Designing a minibinder against a DUF6455 protein

The target was a DUF6455 domain-containing protein from Paracoccaceae.

Target sequence: MSCHGPKPLGDAVTHYWLALNMAKAVGVDLVAEMEAGRLAAGEWAELVHRCRGCDWQRADGGCGRWLEFQIPGDAAVPGACVNRETFEGLLAAE

Starting binder sequence: MSEEQKEEVREIKEKFGKSYKWLKKNGLEREAKVAKEVIKEILKQQGFTKEAEEIIEEIEKESE

A model of the two together, with the target as the first chain:
């Protein structure tokens, strides 16, 4: 019996950058979070994995289009973002 | 590995190699270091644990 994931995943590297840019927009410095020990490399990999399967990212312009209009650190975490809980958790810990 | 898995690994190597080289060229050492660690974890989670180490070493060597 085989286990299959949900929908086909998008490109890992492209979504690495999308997740990082979302963090910047909402005021999360992922590099600093890892250096502080609040974020493990595996947890960042999970952020990317969620983005690879994200319906919003794949829809009509998606989060990439939304990000074009953001000043770094100026946005609240979007409700449509699959990584919302993670970003809110990191922001709360600061 | 399936042909689809081999293609995915090759795409990660090519695209991350370009990103890593860009980060190093621009003096973004902290960013390059963490990106390397995270991409390695992504490869491991996809079942490419041995390949992850080799791929990262090759990219670092080519970016010198």
């Amino acid at each position: 019996m085989s286990c299959h994931g949900p929908k086909p995943l998008g490109d890992a590297v492209t979504h690495y950058w999308l997740a990082l840019n979302m963090a910047k927009a909402v005021g999360v410095d992922l590099v600093a979070e890892m250096e502080a020990g609040r974020l493990a490399a595996g947890e960042w990999a999970e952020l990317v994995h969620r983005c690879r399967g994200c319906d919003w990212q794949r829809a009509d312009g998606g989060c990439g289009r939304w990000l074009e209009f953001q000043i770094p650190g100026d946005a609240a975490v979007p409700g449509a973002c699959v990584n919302r809980e993670t970003f809110e958790g990191l922001l709360a810990a600061e | 590995m399936s042909e689809e898995q081999k293609e995915e690994v090759r795409e990660i190597k090519e695209k991350f190699g370009k990103s890593y080289k860009w980060l190093k060229k621009n003096g973004l050492e902290r960013e390059a270091k963490v990106a390397k660690e995270v991409i390695k974890e992504i490869l491991k989670q996809q079942g490419f644990t041995k390949e992850a180490e080799e791929i990262i070493e090759e990219i670092e060597k080519e970016s010198e």

Every structure and every effect on binding below was predicted by computer, not measured.

Variant 1. Changing the binder's isoleucine 39 to histidine gave no appreciable shift in predicted binding. On helix 2, either side chain rested against target Tyr16, suggesting that this aromatic ring accepted a polar ring as readily as an aliphatic neighbor. The starting design remained the parent sequence, on which the next variant was built.

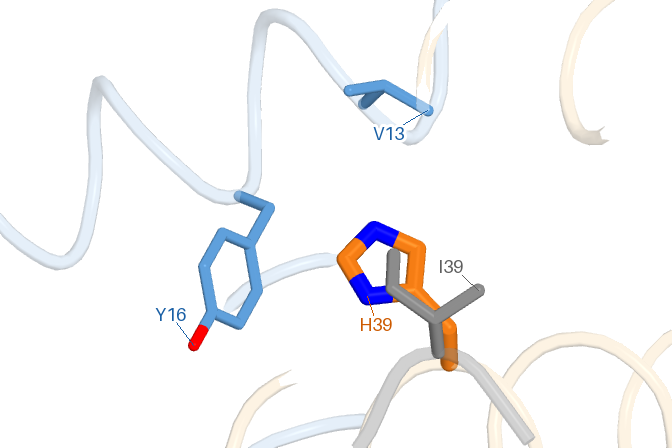
Isoleucine 39 to histidine near target Val13 and Tyr16, with the old side chain gray, the new one orange and target residues blue. Here and below, any dashes link polar atoms that lie close in one sampled model; the text goes by what most predictions agree on, which may be fewer bonds.

Variant 2. Upon editing isoleucine 12 to valine and phenylalanine 16 to valine, the complex was predicted to form less readily, and the parent stayed. On helix 1, the shorter Val12 lost target Ala12 and only grazed target Val13, as position 16 did before and after. Lost nonpolar contact was a plausible cause, though neither edit was tested alone.

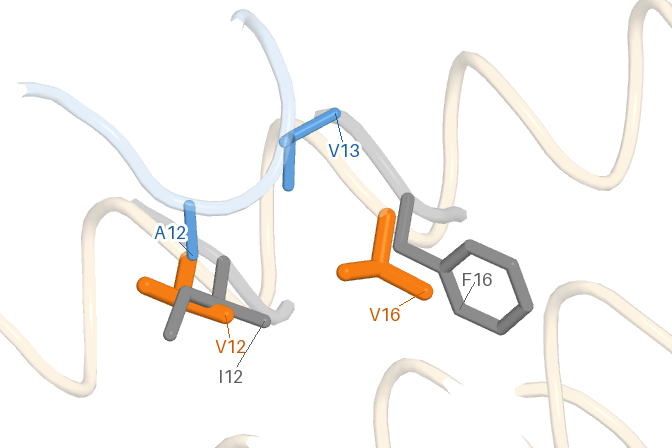
Isoleucine 12 to valine and phenylalanine 16 to valine, beside target Ala12 and Val13.

Variant 3. The isoleucine 42 to tyrosine variant showed improved predicted binding. Isoleucine at this helix 2 position had touched target Ala45 and Val48. Tyrosine kept both, reached target Ala12 and His49, and hydrogen-bonded to His49 and Arg52. A ring tipped with a hydroxyl probably suited this nonpolar patch with its polar edge. This became the parent sequence.

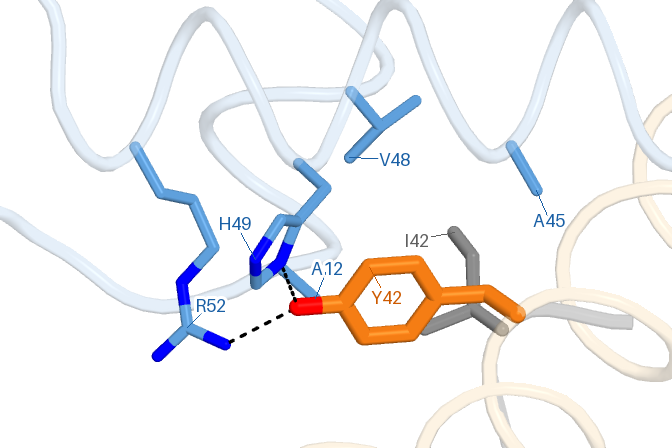
Isoleucine 42 to tyrosine, with target Ala12, Ala45, Val48, His49 and Arg52.

Variant 4. Alanine 35 to methionine, valine 38 to alanine, tyrosine 42 to phenylalanine and glutamine 45 to arginine, set against the parent sequence, gave far weaker predicted binding. These helix 2 positions had met target residues including Tyr16, Trp44, His49 and Gly42. The variant could not be placed reliably, so contacts offered no explanation, although phenylalanine lacks the hydroxyl for tyrosine's hydrogen bonds. The edits were dropped.

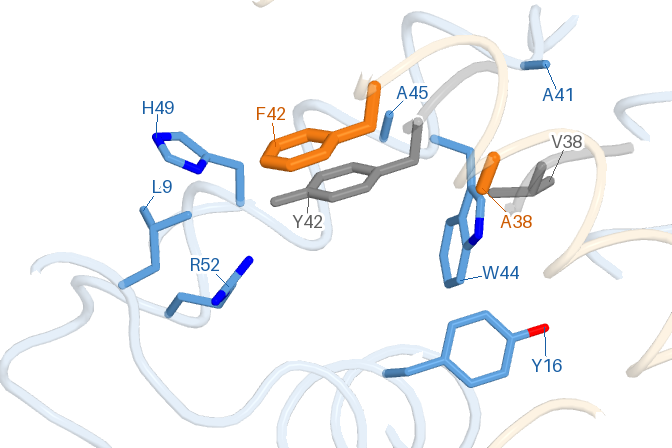
Tyrosine 42 to phenylalanine and valine 38 to alanine, with target Tyr16, Trp44, His49 and Arg52.

Variant 5. Built from the parent with glutamine 5 to tryptophan, valine 34 to isoleucine, valine 38 to threonine and glutamine 45 to asparagine, this variant was predicted to be much the weaker binder. The two valines had shared target Met34 and Trp44, while binder Gln5 had no lasting partner. No dependable model of the new complex emerged to apportion blame, and the parent stayed.

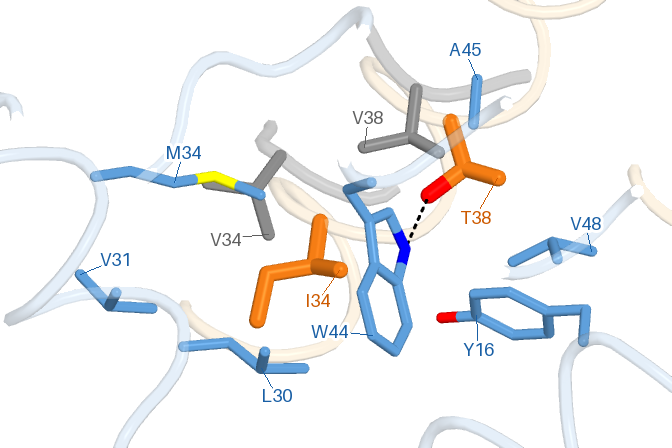
Valine 38 to threonine and valine 34 to isoleucine, near target Tyr16, Val31, Met34 and Trp44.

Variant 6. Changing only valine 38 to threonine brought a steep decline in predicted binding. Valine had nestled among target Tyr16, Met34, Ala41, Trp44 and Ala45. Threonine hydrogen-bonded to Trp44 but lost Met34 and Ala41. Since the two side chains are similar in shape, the likely cost was putting a hydroxyl in a greasy site, which the new bond did not repay. Valine was retained.

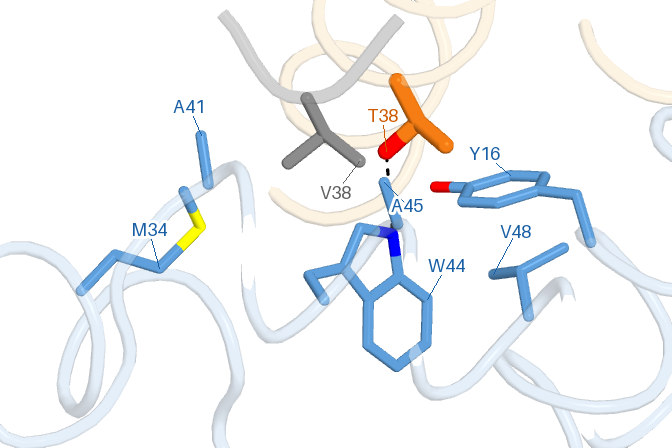
Valine 38 to threonine, among target Tyr16, Met34, Ala41, Trp44 and Ala45.

Variant 7. Upon editing alanine 35 to phenylalanine and tyrosine 42 to serine, the complex was expected to form about as readily. Serine gave up tyrosine's hydrogen bonds and merely brushed target Ala12 and Ala45. Phenylalanine, however, covered target Val13, Tyr16 and Trp17, where alanine had met only Tyr16. A gain at one site may have offset a loss at the other. The parent was unchanged.

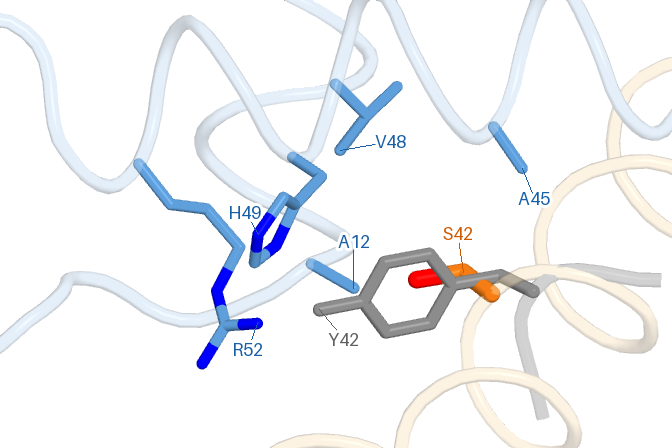
Tyrosine 42 to serine, with target Ala12, Ala45, His49 and Arg52.

Variant 8. The variant with glutamate 11 to methionine, isoleucine 12 to methionine, phenylalanine 16 to isoleucine and glutamine 46 to isoleucine showed greatly reduced predicted binding and was discarded. Binder Glu11 had sat near the like-charged target Asp11, and binder Ile12 against target Ala12. Any relief of repulsion was apparently outweighed, but the modelled arrangement was too uncertain to show how.

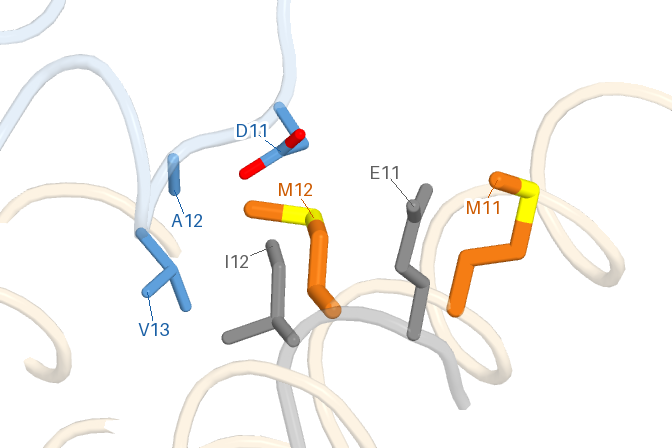
Isoleucine 12 to methionine and glutamate 11 to methionine, beside target Asp11, Ala12 and Val13.

Variant 9. Compared with the parent sequence, glutamate 8 to leucine with valine 38 to threonine was computed to bind far more weakly. The binder's placement was unresolved, but leucine could not keep the salt bridge from helix 1 to target Arg52. The threonine edit alone had already caused a large decline, so the value of that bridge remained unclear. Neither edit was kept.

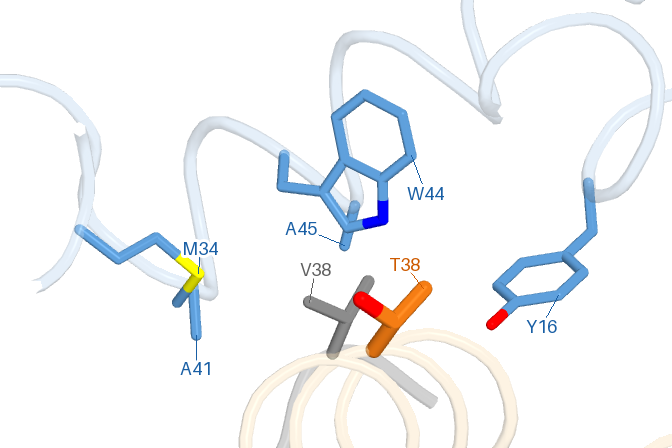
Valine 38 to threonine, with target Tyr16, Met34 and Trp44.

Variant 10. The isoleucine 12 to serine variant, made from the same parent, was by far the weaker binder in prediction. Serine left target Ala12 for a nearby loop, touching target Leu9 and hydrogen-bonding to the backbone of Leu9 and Gly10. As with valine here, a smaller side chain lost Ala12, suggesting that isoleucine's nonpolar reach mattered. Isoleucine stayed.

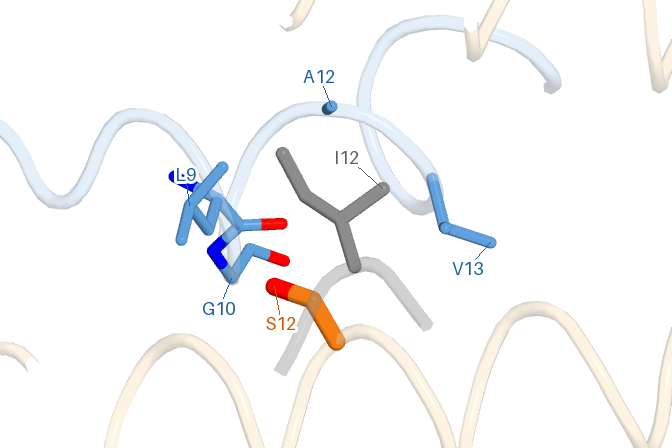
Isoleucine 12 to serine, near target Leu9, Gly10, Ala12 and Val13.

Variant 11. Introducing alanine 35 to phenylalanine and tyrosine 42 to glutamine produced a decline in predicted binding. Phenylalanine again spanned target Val13, Tyr16 and Trp17. Glutamine touched target Ala45 and Val48 but made neither of tyrosine's hydrogen bonds. Binder Glu8 also lost its salt bridge to target Arg52, perhaps explaining why this pair fell short where variant 7 broke even. The parent was retained.

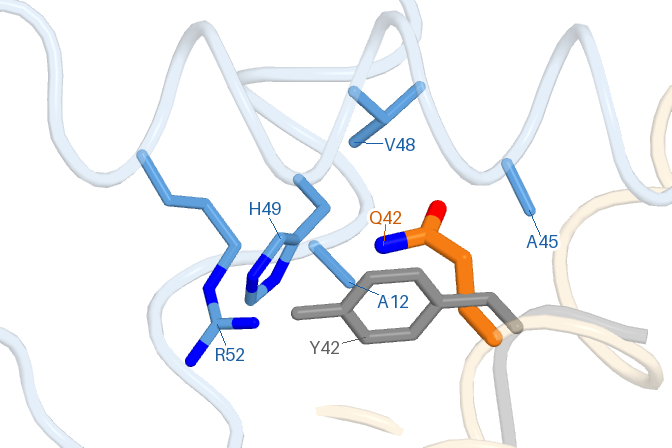
Tyrosine 42 to glutamine, with target Ala45, Val48, His49 and Arg52.

Variant 12. Upon editing serine 19 to aspartate and isoleucine 39 to histidine, the complex was predicted to form more readily. On helix 1, aspartate touched and hydrogen-bonded to target Trp17, as serine had. Histidine kept target Tyr16, and binder Ile12 gained target Val13. A carboxylate may be a better partner for the indole NH, and histidine alone had been neutral in an earlier parent, but aspartate was never tested alone. Both edits entered the parent sequence.

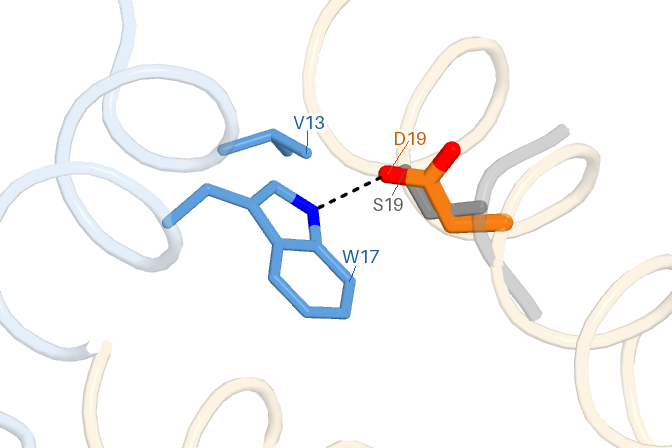
Serine 19 to aspartate, beside target Val13 and Trp17.

Variant 13. The variant with glutamate 8 to lysine, glutamate 11 to histidine, phenylalanine 16 to leucine and glutamate 37 to methionine showed reduced predicted binding. Helix 1 contacts shifted toward target Pro8, Leu9 and Gly10, while position 37 stayed against target Met34. The salt bridges from binder Glu8 to target Arg52 and from binder Lys15 to target Asp11 vanished, and binder Ile12 left target Ala12. These losses probably outweighed the new loop contacts, and the edits were dropped.

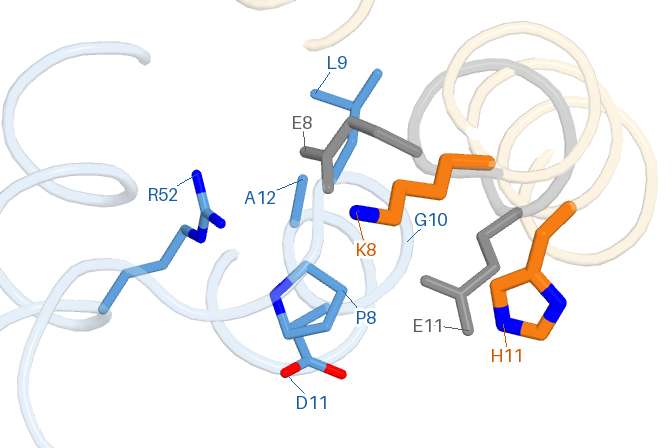
Glutamate 8 to lysine and glutamate 11 to histidine, with target Pro8, Leu9, Gly10, Asp11 and Arg52.

Variant 14. Against the parent sequence, lysine 15 to serine, aspartate 19 to tyrosine, arginine 30 to lysine and valine 38 to leucine gave far weaker modelled binding. Serine traded the salt bridge with target Asp11 for a hydrogen bond to target Trp17, while tyrosine lay against Trp17 without aspartate's bond. Lysine preserved the bridge to target Glu35. Leucine lost target Tyr16 and Ala45, and neighboring binder positions 34 and 35 lost contacts too, as if its bulk held helix 2 away. No single cause was isolated, and the parent stayed.

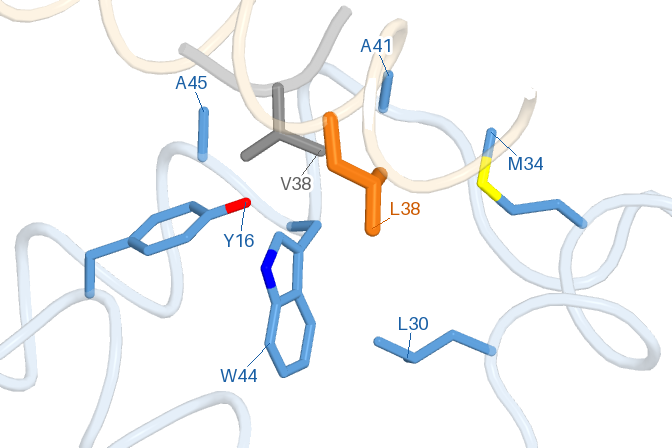
Valine 38 to leucine, among target Tyr16, Met34, Ala41, Trp44 and Ala45.

Variant 15. Built with valine 34 to alanine and glutamate 37 to leucine, this variant was predicted to bind about as strongly as its parent. Alanine kept target Val31 and Trp44 but lost Met34, which leucine touched as glutamate had. Binder Ala35 gained a backbone hydrogen bond to target Tyr16. Position 34 thus seemed to tolerate a smaller side chain, but the variant was not adopted.

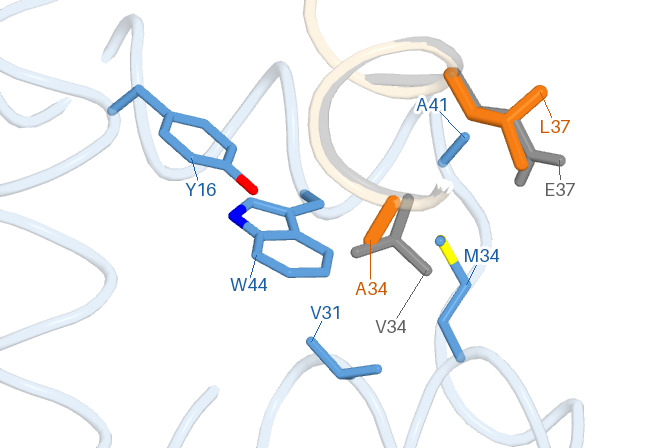
Valine 34 to alanine and glutamate 37 to leucine, near target Tyr16, Val31, Met34 and Trp44.

Variant 16. Introducing valine 34 to alanine, isoleucine 55 to valine, glutamate 57 to lysine and isoleucine 59 to valine improved predicted binding. Alanine again kept target Val31 and Trp44 while losing Met34. The other positions, on helix 3, had no persistent contact with the target before or after. The contacts did not explain the gain, though an indirect effect through the binder's fold was possible. All four edits passed into the parent sequence.

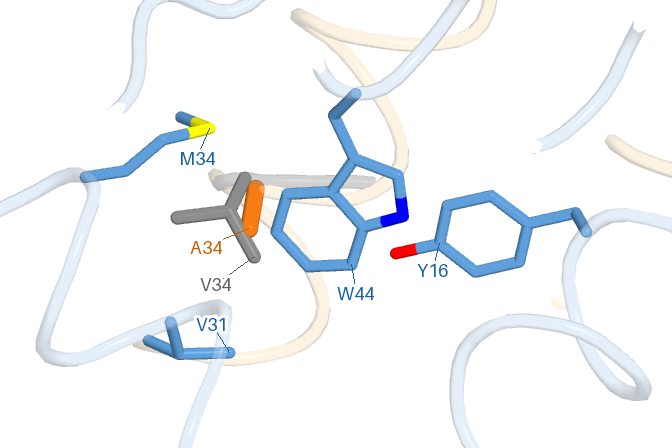
Valine 34 to alanine, with target Tyr16, Val31, Met34 and Trp44.

Variant 17. Upon editing methionine 1 to leucine, glutamate 29 to leucine, tyrosine 42 to isoleucine and glutamine 46 to leucine, the complex was expected to form far less readily. Isoleucine held target Ala45 and Val48 but lost Ala12, His49 and Arg52. The other positions had little or no contact with the target, making the reversal of variant 3 the likeliest cause, though not a proven one. The parent was kept.

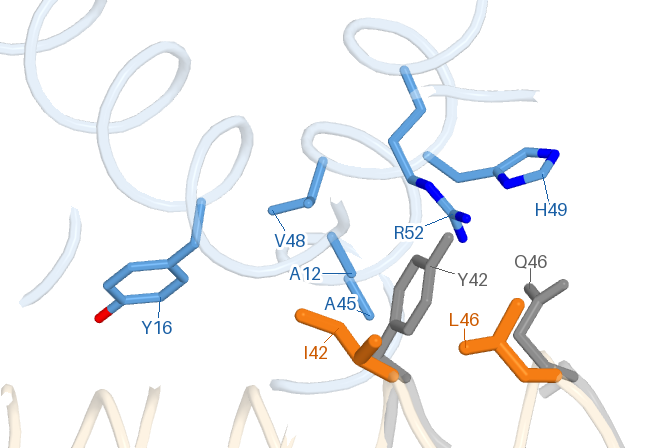
Tyrosine 42 to isoleucine and glutamine 46 to leucine, with target Ala45, Val48, His49 and Arg52.

Variant 18. The variant with isoleucine 12 to leucine, phenylalanine 16 to alanine, alanine 34 to glutamate and tyrosine 42 to threonine showed sharply reduced predicted binding and was set aside. It removed the tyrosine ring and put a charge where alanine had met target Val31 and Trp44. Either could have hurt, but the new complex was too poorly defined to tell.

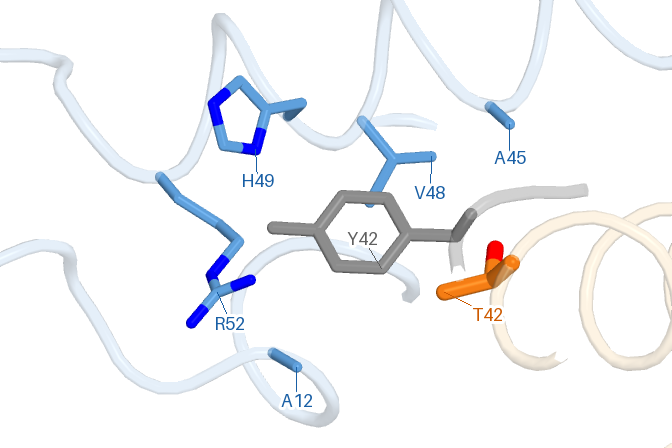
Tyrosine 42 to threonine, with target Ala12, Ala45, Val48, His49 and Arg52.

The best design was variant 16, predicted to bind far better than the start. It carried serine 19 to aspartate, valine 34 to alanine, isoleucine 39 to histidine, isoleucine 42 to tyrosine, isoleucine 55 to valine, glutamate 57 to lysine and isoleucine 59 to valine.

Final binder sequence: MSEEQKEEVREIKEKFGKDYKWLKKNGLEREAKAAKEVHKEYLKQQGFTKEAEEVIKEVEKESE

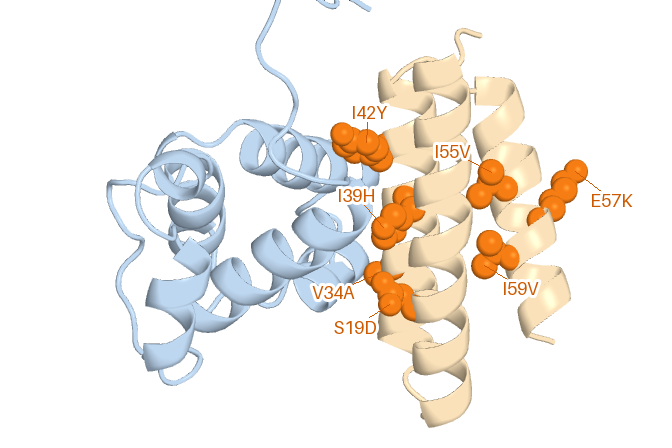
The final complex, with the target pale blue, the binder pale orange and side chains that differ from the start as orange spheres.

On binder helix 2, the predictions favored a compact, nonpolar valine at 38 against target Tyr16 and Trp44, and a tyrosine at 42 to cover target Ala45 and Val48 while hydrogen-bonding to His49 and Arg52. Position 34 accepted alanine or valine, and 39 isoleucine or histidine. On helix 1, they favored isoleucine at 12 against target Ala12 and a hydrogen-bond acceptor such as aspartate at 19 for target Trp17. The best design also kept salt bridges from binder Glu8, Lys15 and Arg30 to target Arg52, Asp11 and Glu35, respectively, though none was tested alone.

The predictions argued against threonine at 38, smaller side chains at 12, and giving up the tyrosine at 42 without compensation. A new hydrogen bond appeared to help when it came with nonpolar contact, as at 42, and was a poor trade when it replaced such contact, as at 12 and 38.